Q: The target is AhpF from Bacillota, with this sequence: MIQVTIPGKGTMTLKVLVLDYNGTLALDGKMFESVKDNLLQLSSFVEIHILTADTYGTVARQCKGLPVEVKVLESLDHTTEKADYLLQFNNQEIIAIGNGANDQLMLERAHLGIAVIGLEGASIQTLLSADLVVNRIEDAFGLLIVTQRLKATLRR

The starting minibinder has this sequence: SREARIRELSRLEMQAQADGSALFDRLMALGDSDPEEAARLKQLIKVAGAEGRQYVRELEALQ

Predicted complex (target, then binder):
């Protein structure tokens, strides 16, 4: 678990990391190599779930050998389906990371929502629904590994 | 006691987390110099992570 006390906000105890795939972990379907190392490192702290609209075979192959759960979205309404995926967990223990308009509800529902601008860009509405915005996915993972950065950014 | 079991599970979870982090640091320091050792370290990191997550589930069952 990741535990951090943020002045003015209280103590967060985070156990589940939920990640959108395209535009967040990957560009044009290919996961960044740095992301694979970050996911392996973070798997010592949190349970990791990756959400994708892609066919199971493609993203599953990219995730082969990584200690992550892959969920292939089944509904035509991915915005609602992503947010509903969080209902199986304690909301106060969830980190969610995304970039697109269909991540807006998921980031709003998560206890810690992080929007990533990335190379694909990010939806303005998703940026406004997040608790934090970072330029690169590696910076989002850095907040979770070096929690003093998270404390400094969110403190009041 | 239940409180003693909670303290022991919390200690075990923190140890599994620390072990996984130390193994990851060793993996990064190894680089590409020994692919067999890199594969072994990756497996050990996955085992440590799985143990830590199991301790978290046991803690949740006690609370």
């Amino acid at each position: 678990m990741i535990q951090v006390t943020i002045p003015g906000k209280g103590t967060m105890t985070l156990k589940v990391l939920v990640l959108d795939y395209n535009g967040t972990l990957a560009l044009d379907g290919k996961m960044f190599e740095s992301v694979k190392d970050n996911l392996l490192q973070l798997s010592s702290f949190v349970e990791i779930h990756i959400l994708t609209a892609d066919t199971y075979g493609t993203v599953a192959r990219q995730c082969k050998g990584l200690p992550v759960e892959v969920k292939v979205l089944e509904s035509l309404d991915h915005t609602t389906e992503k947010a509903d995926y969080l209902l199986q967990f304690n909301n106060q223990e969830i980190i969610a990371i995304g970039n697109g308009a269909n991540d807006q509800l998921m980031l709003e529902r998560a206890h810690l929502g992080i929007a990533v601008i990335g190379l694909e860009g990010a939806s303005i509405q998703t940026l406004l629904s997040a608790d934090l915005v970072v330029n690169r996915i590696e910076d989002a993972f850095g907040l979770l590994i070096v929690t003093q950065r998270l404390k400094a950014t969110l403190r009041r | 006691s239940r409180e003693a079991r909670i303290r022991e599970l919390s200690r075990l979870e923190m140890q599994a987390q620390a072990d996984g982090s130390a193994l990851f640091d060793r993996l990064m320091a190894l680089g590409d110099s020994d692919p067999e050792e890199a594969a072994r370290l990756k497996q050990l990191i996955k085992v440590a992570g799985a143990e830590g997550r199991q301790y978290v589930r046991e803690l949740e069952a006690l609370q």

A: All structures and binding effects here are computed estimates that only experiments could confirm.

Q: True or false: with glycine 49 to alanine, the binder no longer binds the target as well as the starting sequence.

A: True, it is predicted to bind less well. Gly49, on binder helix 2, just brushes the target's Ser43 and Ser44, and with alanine the binder cannot be placed reliably. The helix may pass too close to take an added methyl group comfortably. The start remains the parent sequence, which is replaced only when a variant ranks higher.

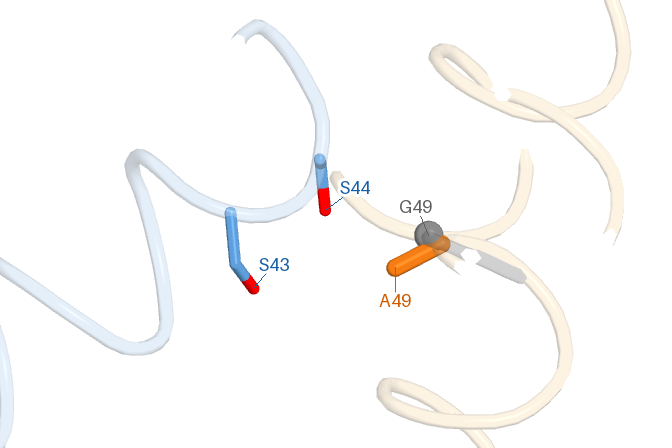
Glycine 49 to alanine, overlaid on the parent's pose, with the old residue gray, the new one orange and target Ser43 and Ser44 blue. Throughout, dashed lines are the polar contacts of just the one model drawn; the description keeps to bonds found in a majority of the models.

Q: Evaluate glutamate 13 to lysine: better binder, worse binder, or equivalent?

A: A far worse binder, by prediction. Glu13, on binder helix 1, hydrogen-bonds to the backbone of target Met1, while the lysine variant has no convincing binding position. A positive charge may be unwelcome so near the target's amino terminus.

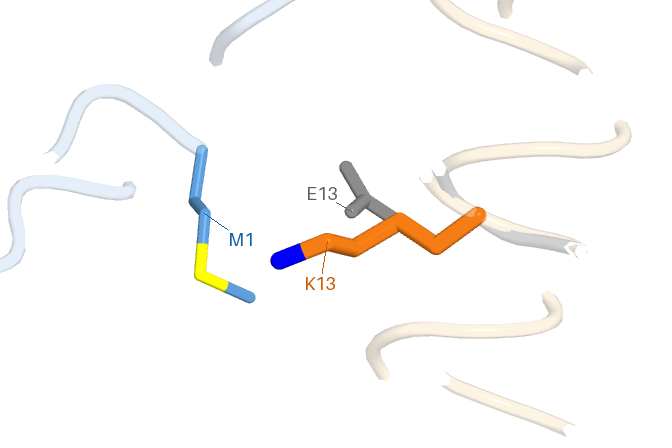
Glutamate 13 to lysine beside target Met1, overlaid on the parent's pose.

Q: Would phenylalanine 24 to aspartate likely compromise the binder's hold on the target?

A: Yes, the expected hold is much weaker. Phe24, on binder helix 1, lays its ring against target Asp37 and Gln41, and with aspartate no dependable complex emerges. The substitution removes a broad nonpolar surface and brings a negative charge near Asp37, and both probably hurt.

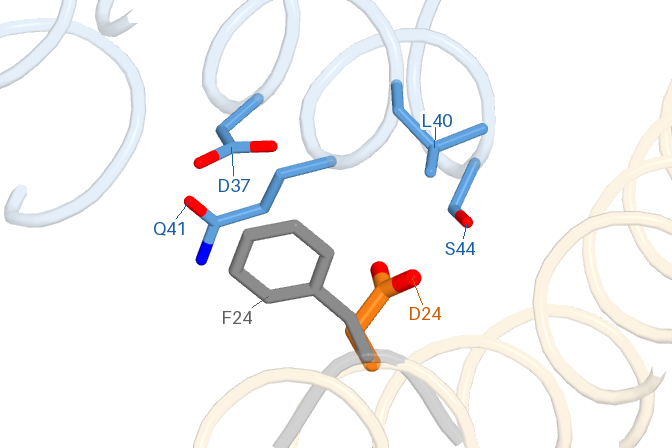
Phenylalanine 24 to aspartate near target Asp37, Leu40, Gln41 and Ser44, overlaid on the parent's pose.

Q: Does the glutamine 17 to alanine variant hold on to the target more tightly?

A: Seemingly not; its predicted grip loosens sharply. Gln17, on binder helix 1, hydrogen-bonds to the backbone of target Met1 and rests against target Phe45. Alanine has neither the amide nor the reach, which may be why the variant's placement becomes uncertain.

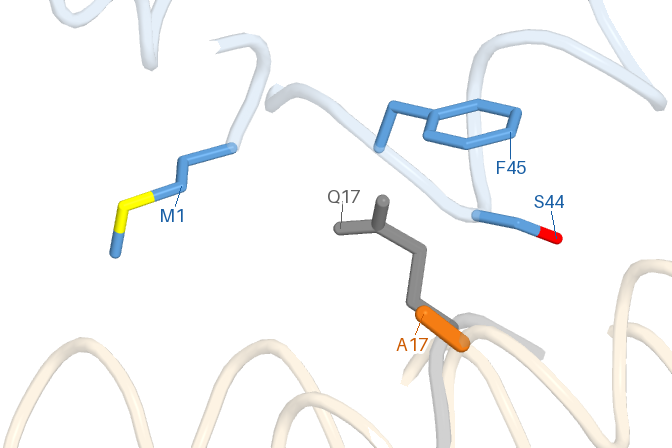
Glutamine 17 to alanine near target Met1, Ser44 and Phe45, overlaid on the parent's pose.

Q: True or false: with phenylalanine 24 to tyrosine, the binder no longer binds as well as the parent sequence.

A: True, it is computed to bind far less well. Tyrosine keeps the ring that meets target Asp37 and Gln41, yet gives no trustworthy arrangement. Its extra hydroxyl may lack room or be costly to bury, though the contacts do not settle this.

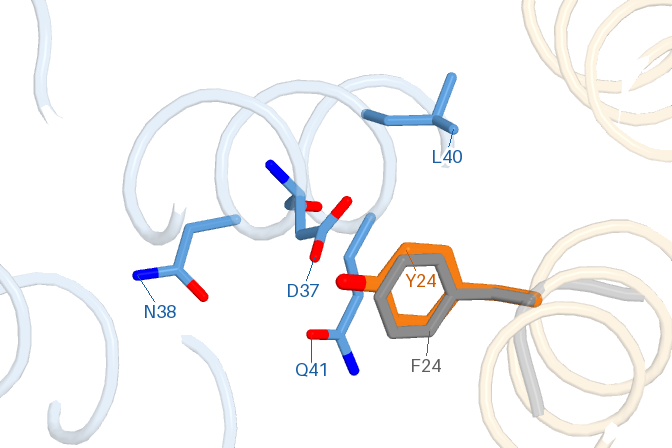
Phenylalanine 24 to tyrosine near target Asp37, Asn38, Leu40 and Gln41, overlaid on the parent's pose.

Q: Evaluate phenylalanine 24 to arginine: better, worse, or equivalent?

A: Much worse, as modelled. Arginine could in principle pair with target Asp37, but the variant has no clear fit. A flexible, charged side chain appears to be a poor replacement for the ring's packing, even among polar neighbors.

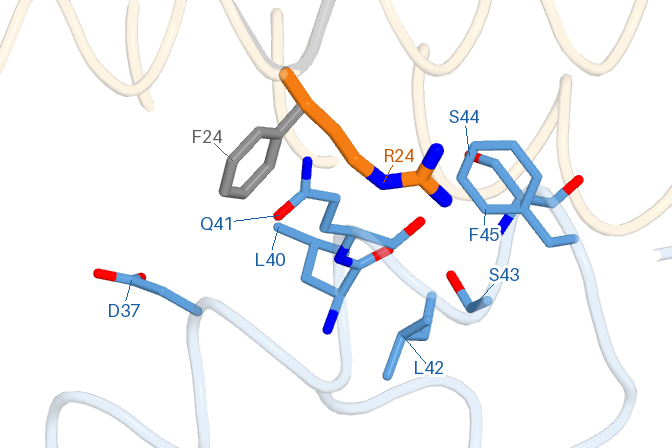
Phenylalanine 24 to arginine near target Asp37, Leu40, Gln41 and Ser44, overlaid on the parent's pose.

Q: Would glutamine 17 to phenylalanine, phenylalanine 24 to asparagine and methionine 28 to tyrosine together likely compromise the hold?

A: Yes, severely, according to the prediction. In the parent sequence, these helix 1 residues face different spots on the target: Gln17 meets Met1 and Phe45, Phe24 meets Asp37 and Gln41, and Met28 grazes Asp37. The variant cannot be located with any certainty. Losing the Gln17 amide and the Phe24 ring could explain that, and the effect of Tyr28 cannot be separated out.

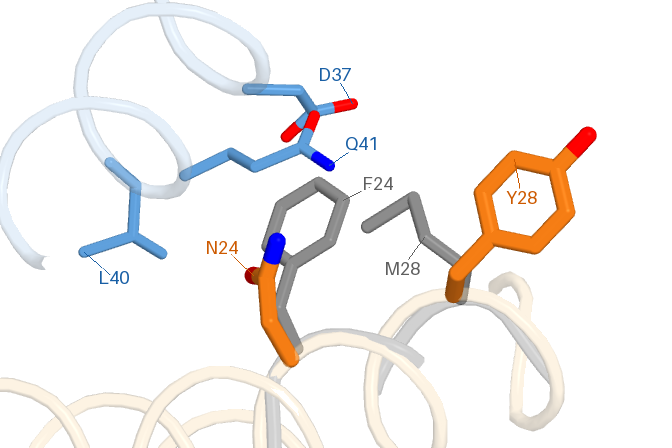
Phenylalanine 24 to asparagine and methionine 28 to tyrosine near target Asp37, Leu40 and Gln41, overlaid on the parent's pose.

Q: Does the phenylalanine 24 to alanine variant hold on more tightly?

A: Seemingly not; its computed grip is far looser, and its position is unresolved. Alanine introduces no charge or bulk, so this round suggests that the ring's contact with target Asp37 and Gln41 matters in itself.

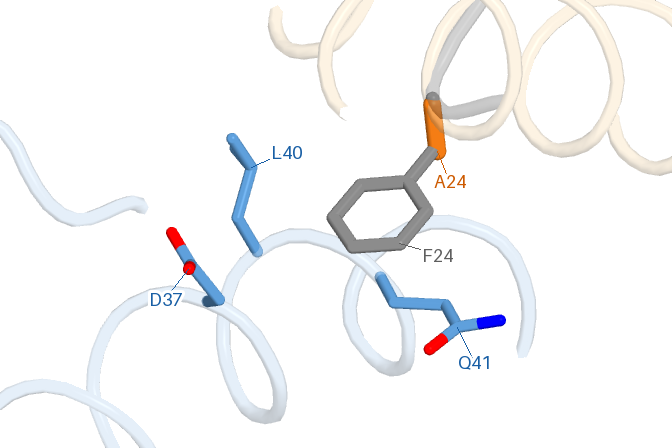
Phenylalanine 24 to alanine near target Asp37, Leu40 and Gln41, overlaid on the parent's pose.

Q: True or false: with glutamine 17 to tyrosine, serine 21 to arginine and arginine 53 to tyrosine, the binder no longer binds as well.

A: True, predicted binding falls steeply. Arg53, on binder helix 2, hydrogen-bonds to the backbone of target Ser43 and lies against target Glu47. On helix 1, Ser21 skims target Ser44 and Phe45, a turn away from Gln17. The variant yields no credible complex, perhaps through lost backbone hydrogen bonds and crowding near Phe45, but no single substitution can be blamed.

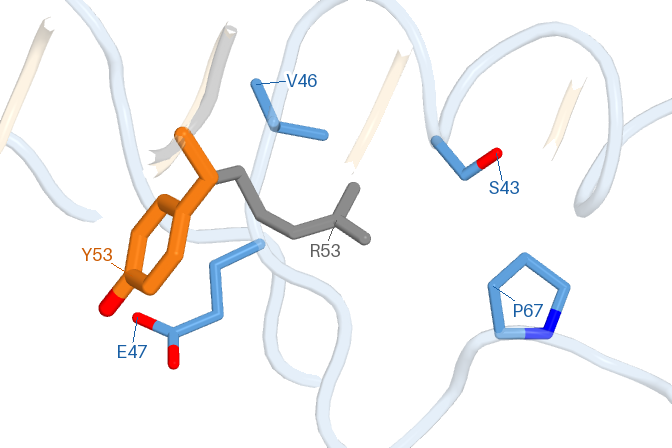
Arginine 53 to tyrosine near target Ser43, Val46, Glu47 and Pro67, overlaid on the parent's pose.

Q: Evaluate lysine 46 to isoleucine: better binder, worse binder, or equivalent?

A: A better binder, by prediction. Lys46, on binder helix 2, reaches a target loop, hydrogen-bonding to the Gly65 backbone and leaning on Pro67. Isoleucine gives up the hydrogen bond but stays against Pro67. A compact hydrophobic side chain probably suits the proline ring better than a long, charged one. This variant becomes the parent sequence.

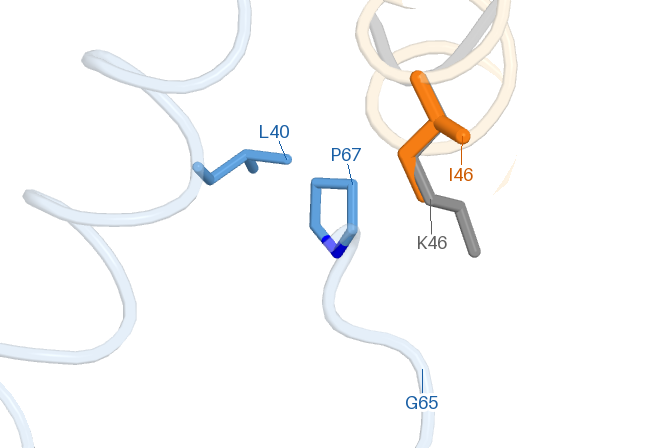
Lysine 46 to isoleucine near target Leu40, Gly65 and Pro67.

Q: Would glutamate 13 to methionine, glutamine 17 to tyrosine and methionine 28 to glutamine likely compromise that new parent's hold?

A: Yes, the modelled hold weakens greatly. In the parent, binder Glu13 and Gln17 hydrogen-bond to the backbone of target Met1, and Met28 now sits against target Asp37. The variant's contacts are too uncertain to read. Replacing Gln17 is a plausible cause, given the alanine result there, but this round does not isolate it.

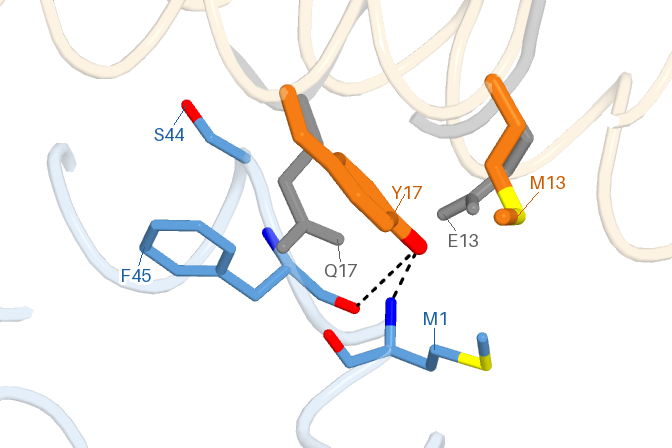
Glutamine 17 to tyrosine and glutamate 13 to methionine near target Met1, Ser44 and Phe45.

Q: Does the isoleucine 45 to glutamate variant hold on more tightly?

A: Seemingly not; a much looser grip is expected. Ile45, on binder helix 2, makes a hydrophobic contact with target Leu40, and with glutamate the binder has no well-defined seat. Pressing a carboxylate against leucine would likely strip away its water without offering a polar partner.

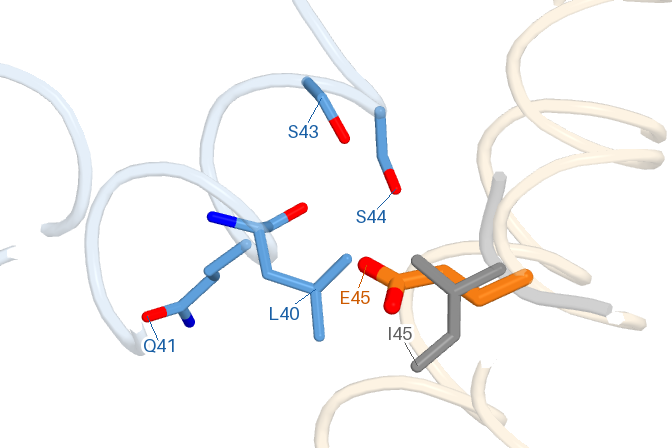
Isoleucine 45 to glutamate near target Leu40, Gln41, Ser43 and Ser44, overlaid on the parent's pose.

Q: True or false: with glycine 49 to alanine, now alongside Ile46, the binder no longer binds as well as the parent sequence.

A: True, it is again predicted to bind less well. Alanine presses against target Ser43, where glycine makes only glancing contact, and binder Arg53 loses its hydrogen bond to the Ser43 backbone. The methyl group may hold the helix slightly away, gaining a contact at the expense of a more useful one.

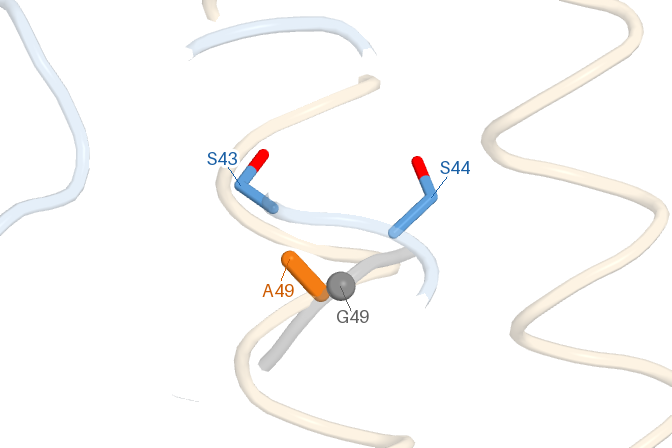
Glycine 49 to alanine beside target Ser43 and Ser44.

Q: Evaluate isoleucine 46 to tryptophan: better, worse, or equivalent?

A: Far worse, as computed. Binder Ile46 fits against target Pro67, whereas the tryptophan variant has no reliable placement. Hydrophobicity alone seems insufficient here, and the large indole is probably too bulky for the space beside the loop.

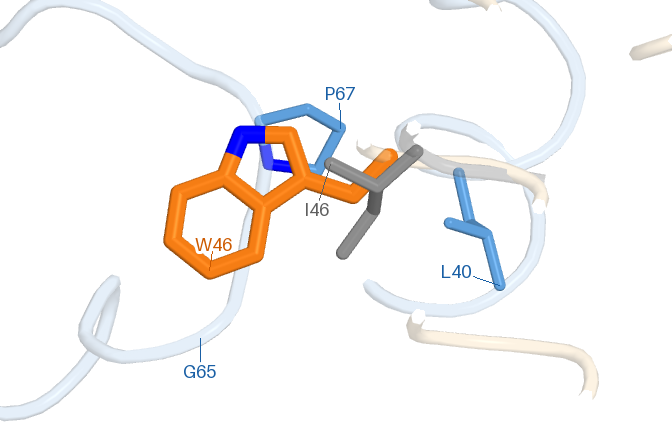
Isoleucine 46 to tryptophan near target Leu40, Gly65 and Pro67.

Q: Would glutamine 17 to aspartate, lysine 42 to glutamate and isoleucine 46 to arginine likely compromise the hold?

A: Yes, a large loss is predicted, with no definite binding arrangement. Aspartate may be too short to copy Gln17's contacts with target Met1 and Phe45. On binder helix 2, Lys42 lies along target Leu40 and Ile46 against target Pro67, nonpolar partners that glutamate and arginine may suit less well. Their individual shares are unknown.

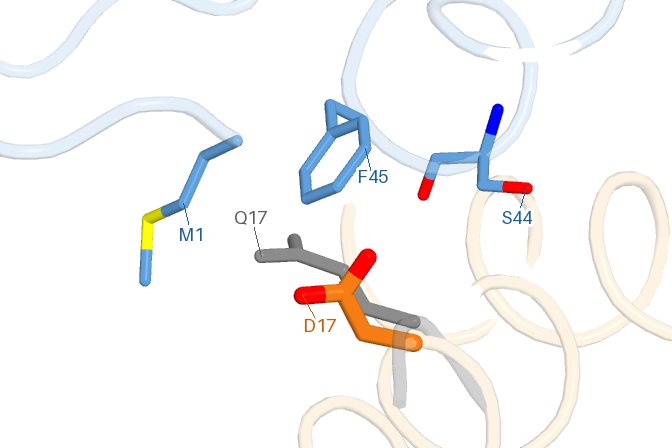
Glutamine 17 to aspartate near target Met1, Ser44 and Phe45, overlaid on the parent's pose.

Q: Does the glutamate 60 to aspartate variant hold on more tightly?

A: Seemingly yes, in the prediction. Glu60, near the end of binder helix 2, forms a salt bridge with target Lys15 while lying close to the like charge of target Glu93. Aspartate does the same, so the contacts do not explain the gain. Possibly the shorter side chain gives up less freedom in forming the bridge. Asp60 joins Ile46 in the parent sequence.

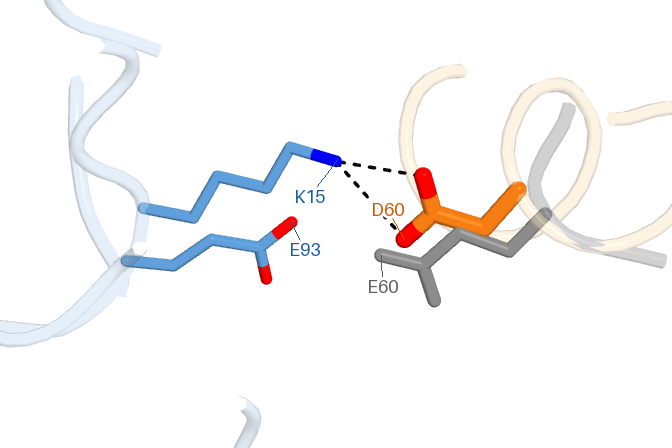
Glutamate 60 to aspartate near target Lys15 and Glu93.

Q: True or false: with arginine 53 to lysine, valine 56 to isoleucine and aspartate 60 to tyrosine, the binder no longer binds as well.

A: True, modelled binding is far weaker, and the binder sits differently. In the parent, Arg53 engages target Ser43 and Glu47, while Val56 and Asp60 meet target Lys15. In the variant, Lys53 hydrogen-bonds to the backbone of target Ala110 and forms a salt bridge with target Asp131. Ile56 grazes target Lys9, and Tyr60 hydrogen-bonds to the backbone of target Leu154 and rests on target Arg156. The parent's trio, taken together, probably helps anchor the original site.

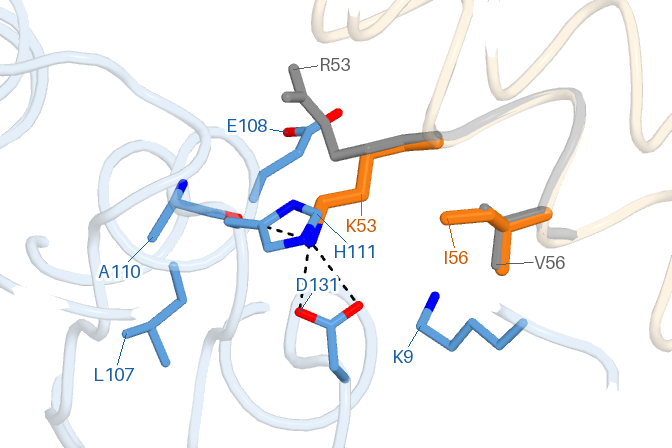
Arginine 53 to lysine and valine 56 to isoleucine near target Lys9, Ala110 and Asp131, with the parent overlaid on the variant's pose.

Q: Evaluate glutamate 13 to glutamine, serine 21 to valine and alanine 48 to arginine: better, worse, or equivalent?

A: A better binder, as predicted. Val21 nestles against target Phe45, which serine only skims. Gln13 loses the backbone hydrogen bond to target Met1 and keeps just a faint contact, and binder Met28 stops packing against target Asp37. Position 48, on helix 2, has no lasting target contact before or after. Valine's nonpolar fit against the aromatic ring is a plausible source of the gain, but no variant isolates it. All three substitutions enter the parent sequence.

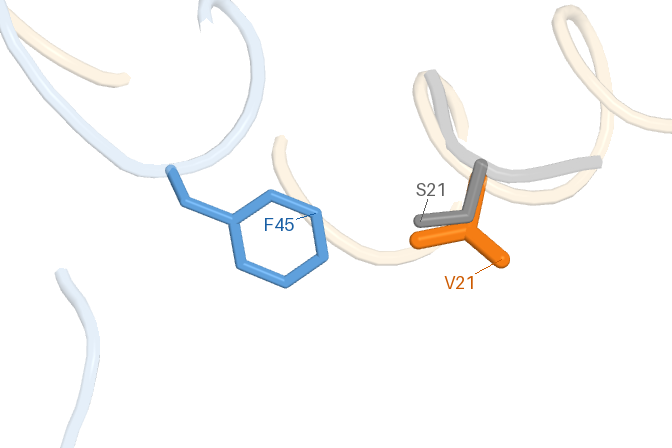
Serine 21 to valine beside target Phe45.

Q: Would glutamine 17 to isoleucine, lysine 42 to glutamate and valine 56 to threonine likely compromise the hold?

A: Yes, the computed hold is much weaker, and the binder's position is in doubt. Isoleucine cannot make Gln17's hydrogen bond to target Met1, glutamate offers less hydrocarbon than lysine to target Leu40, and threonine adds a hydroxyl where valine lies against target Lys15. Any of these could contribute, and the parent sequence stays.

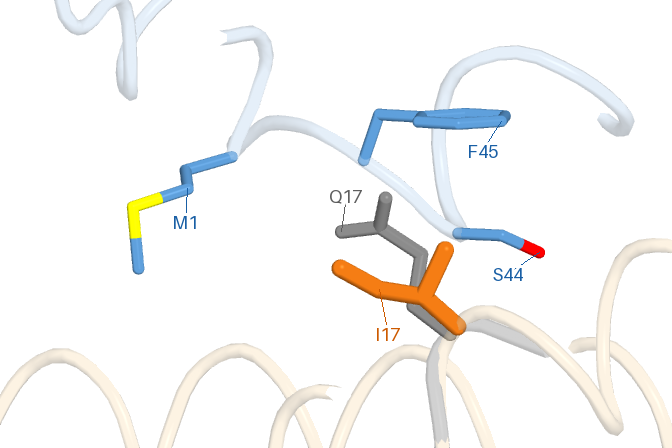
Glutamine 17 to isoleucine near target Met1, Ser44 and Phe45, overlaid on the parent's pose.

Q: Which design ranks highest overall?

A: The one combining glutamate 13 to glutamine, serine 21 to valine, lysine 46 to isoleucine, alanine 48 to arginine and glutamate 60 to aspartate. It is predicted to bind far better than the start, with a confidently modelled interface. Its sequence is: SREARIRELSRLQMQAQADGVALFDRLMALGDSDPEEAARLKQLIIVRGAEGRQYVRELDALQ

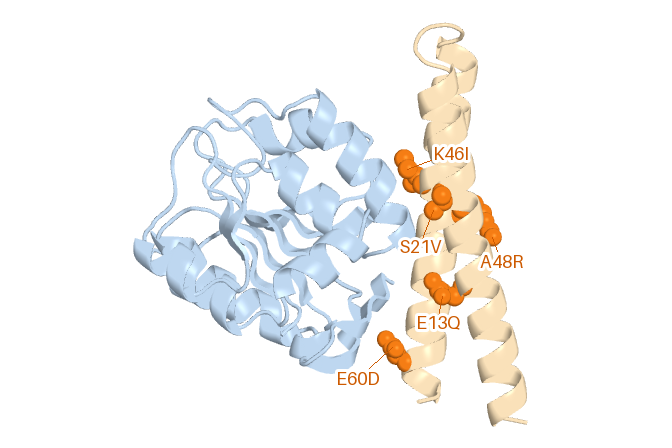
The whole final complex, with the target pale blue, the binder pale orange and side chains that differ from the start as orange spheres.

Q: What does this target want from a binder?

A: On binder helix 1, the predictions favor glutamine at 17 to reach the target's Met1 backbone and Phe45, and phenylalanine at 24 to cover its Asp37, Leu40 and Gln41. Every tested variant replacing either fares far worse. Valine at 21 appears to suit target Phe45, and position 13 accepts glutamate or, in the final combination, glutamine.

On helix 2, they favor compact hydrophobic side chains at 45 and 46. These isoleucines join Lys42 against target Leu40, with Ile46 also meeting target Pro67. Further along, they favor glycine at 49, arginine at 53 for the target's Ser43 backbone and Glu47, and valine at 56 with aspartate at 60 for target Lys15. The evidence for 21, 42, 53 and 56 comes only from contacts and combined substitutions.

The predictions argue against lysine at 13, glutamate at 45, tryptophan's bulk at 46 and even an added methyl group at 49.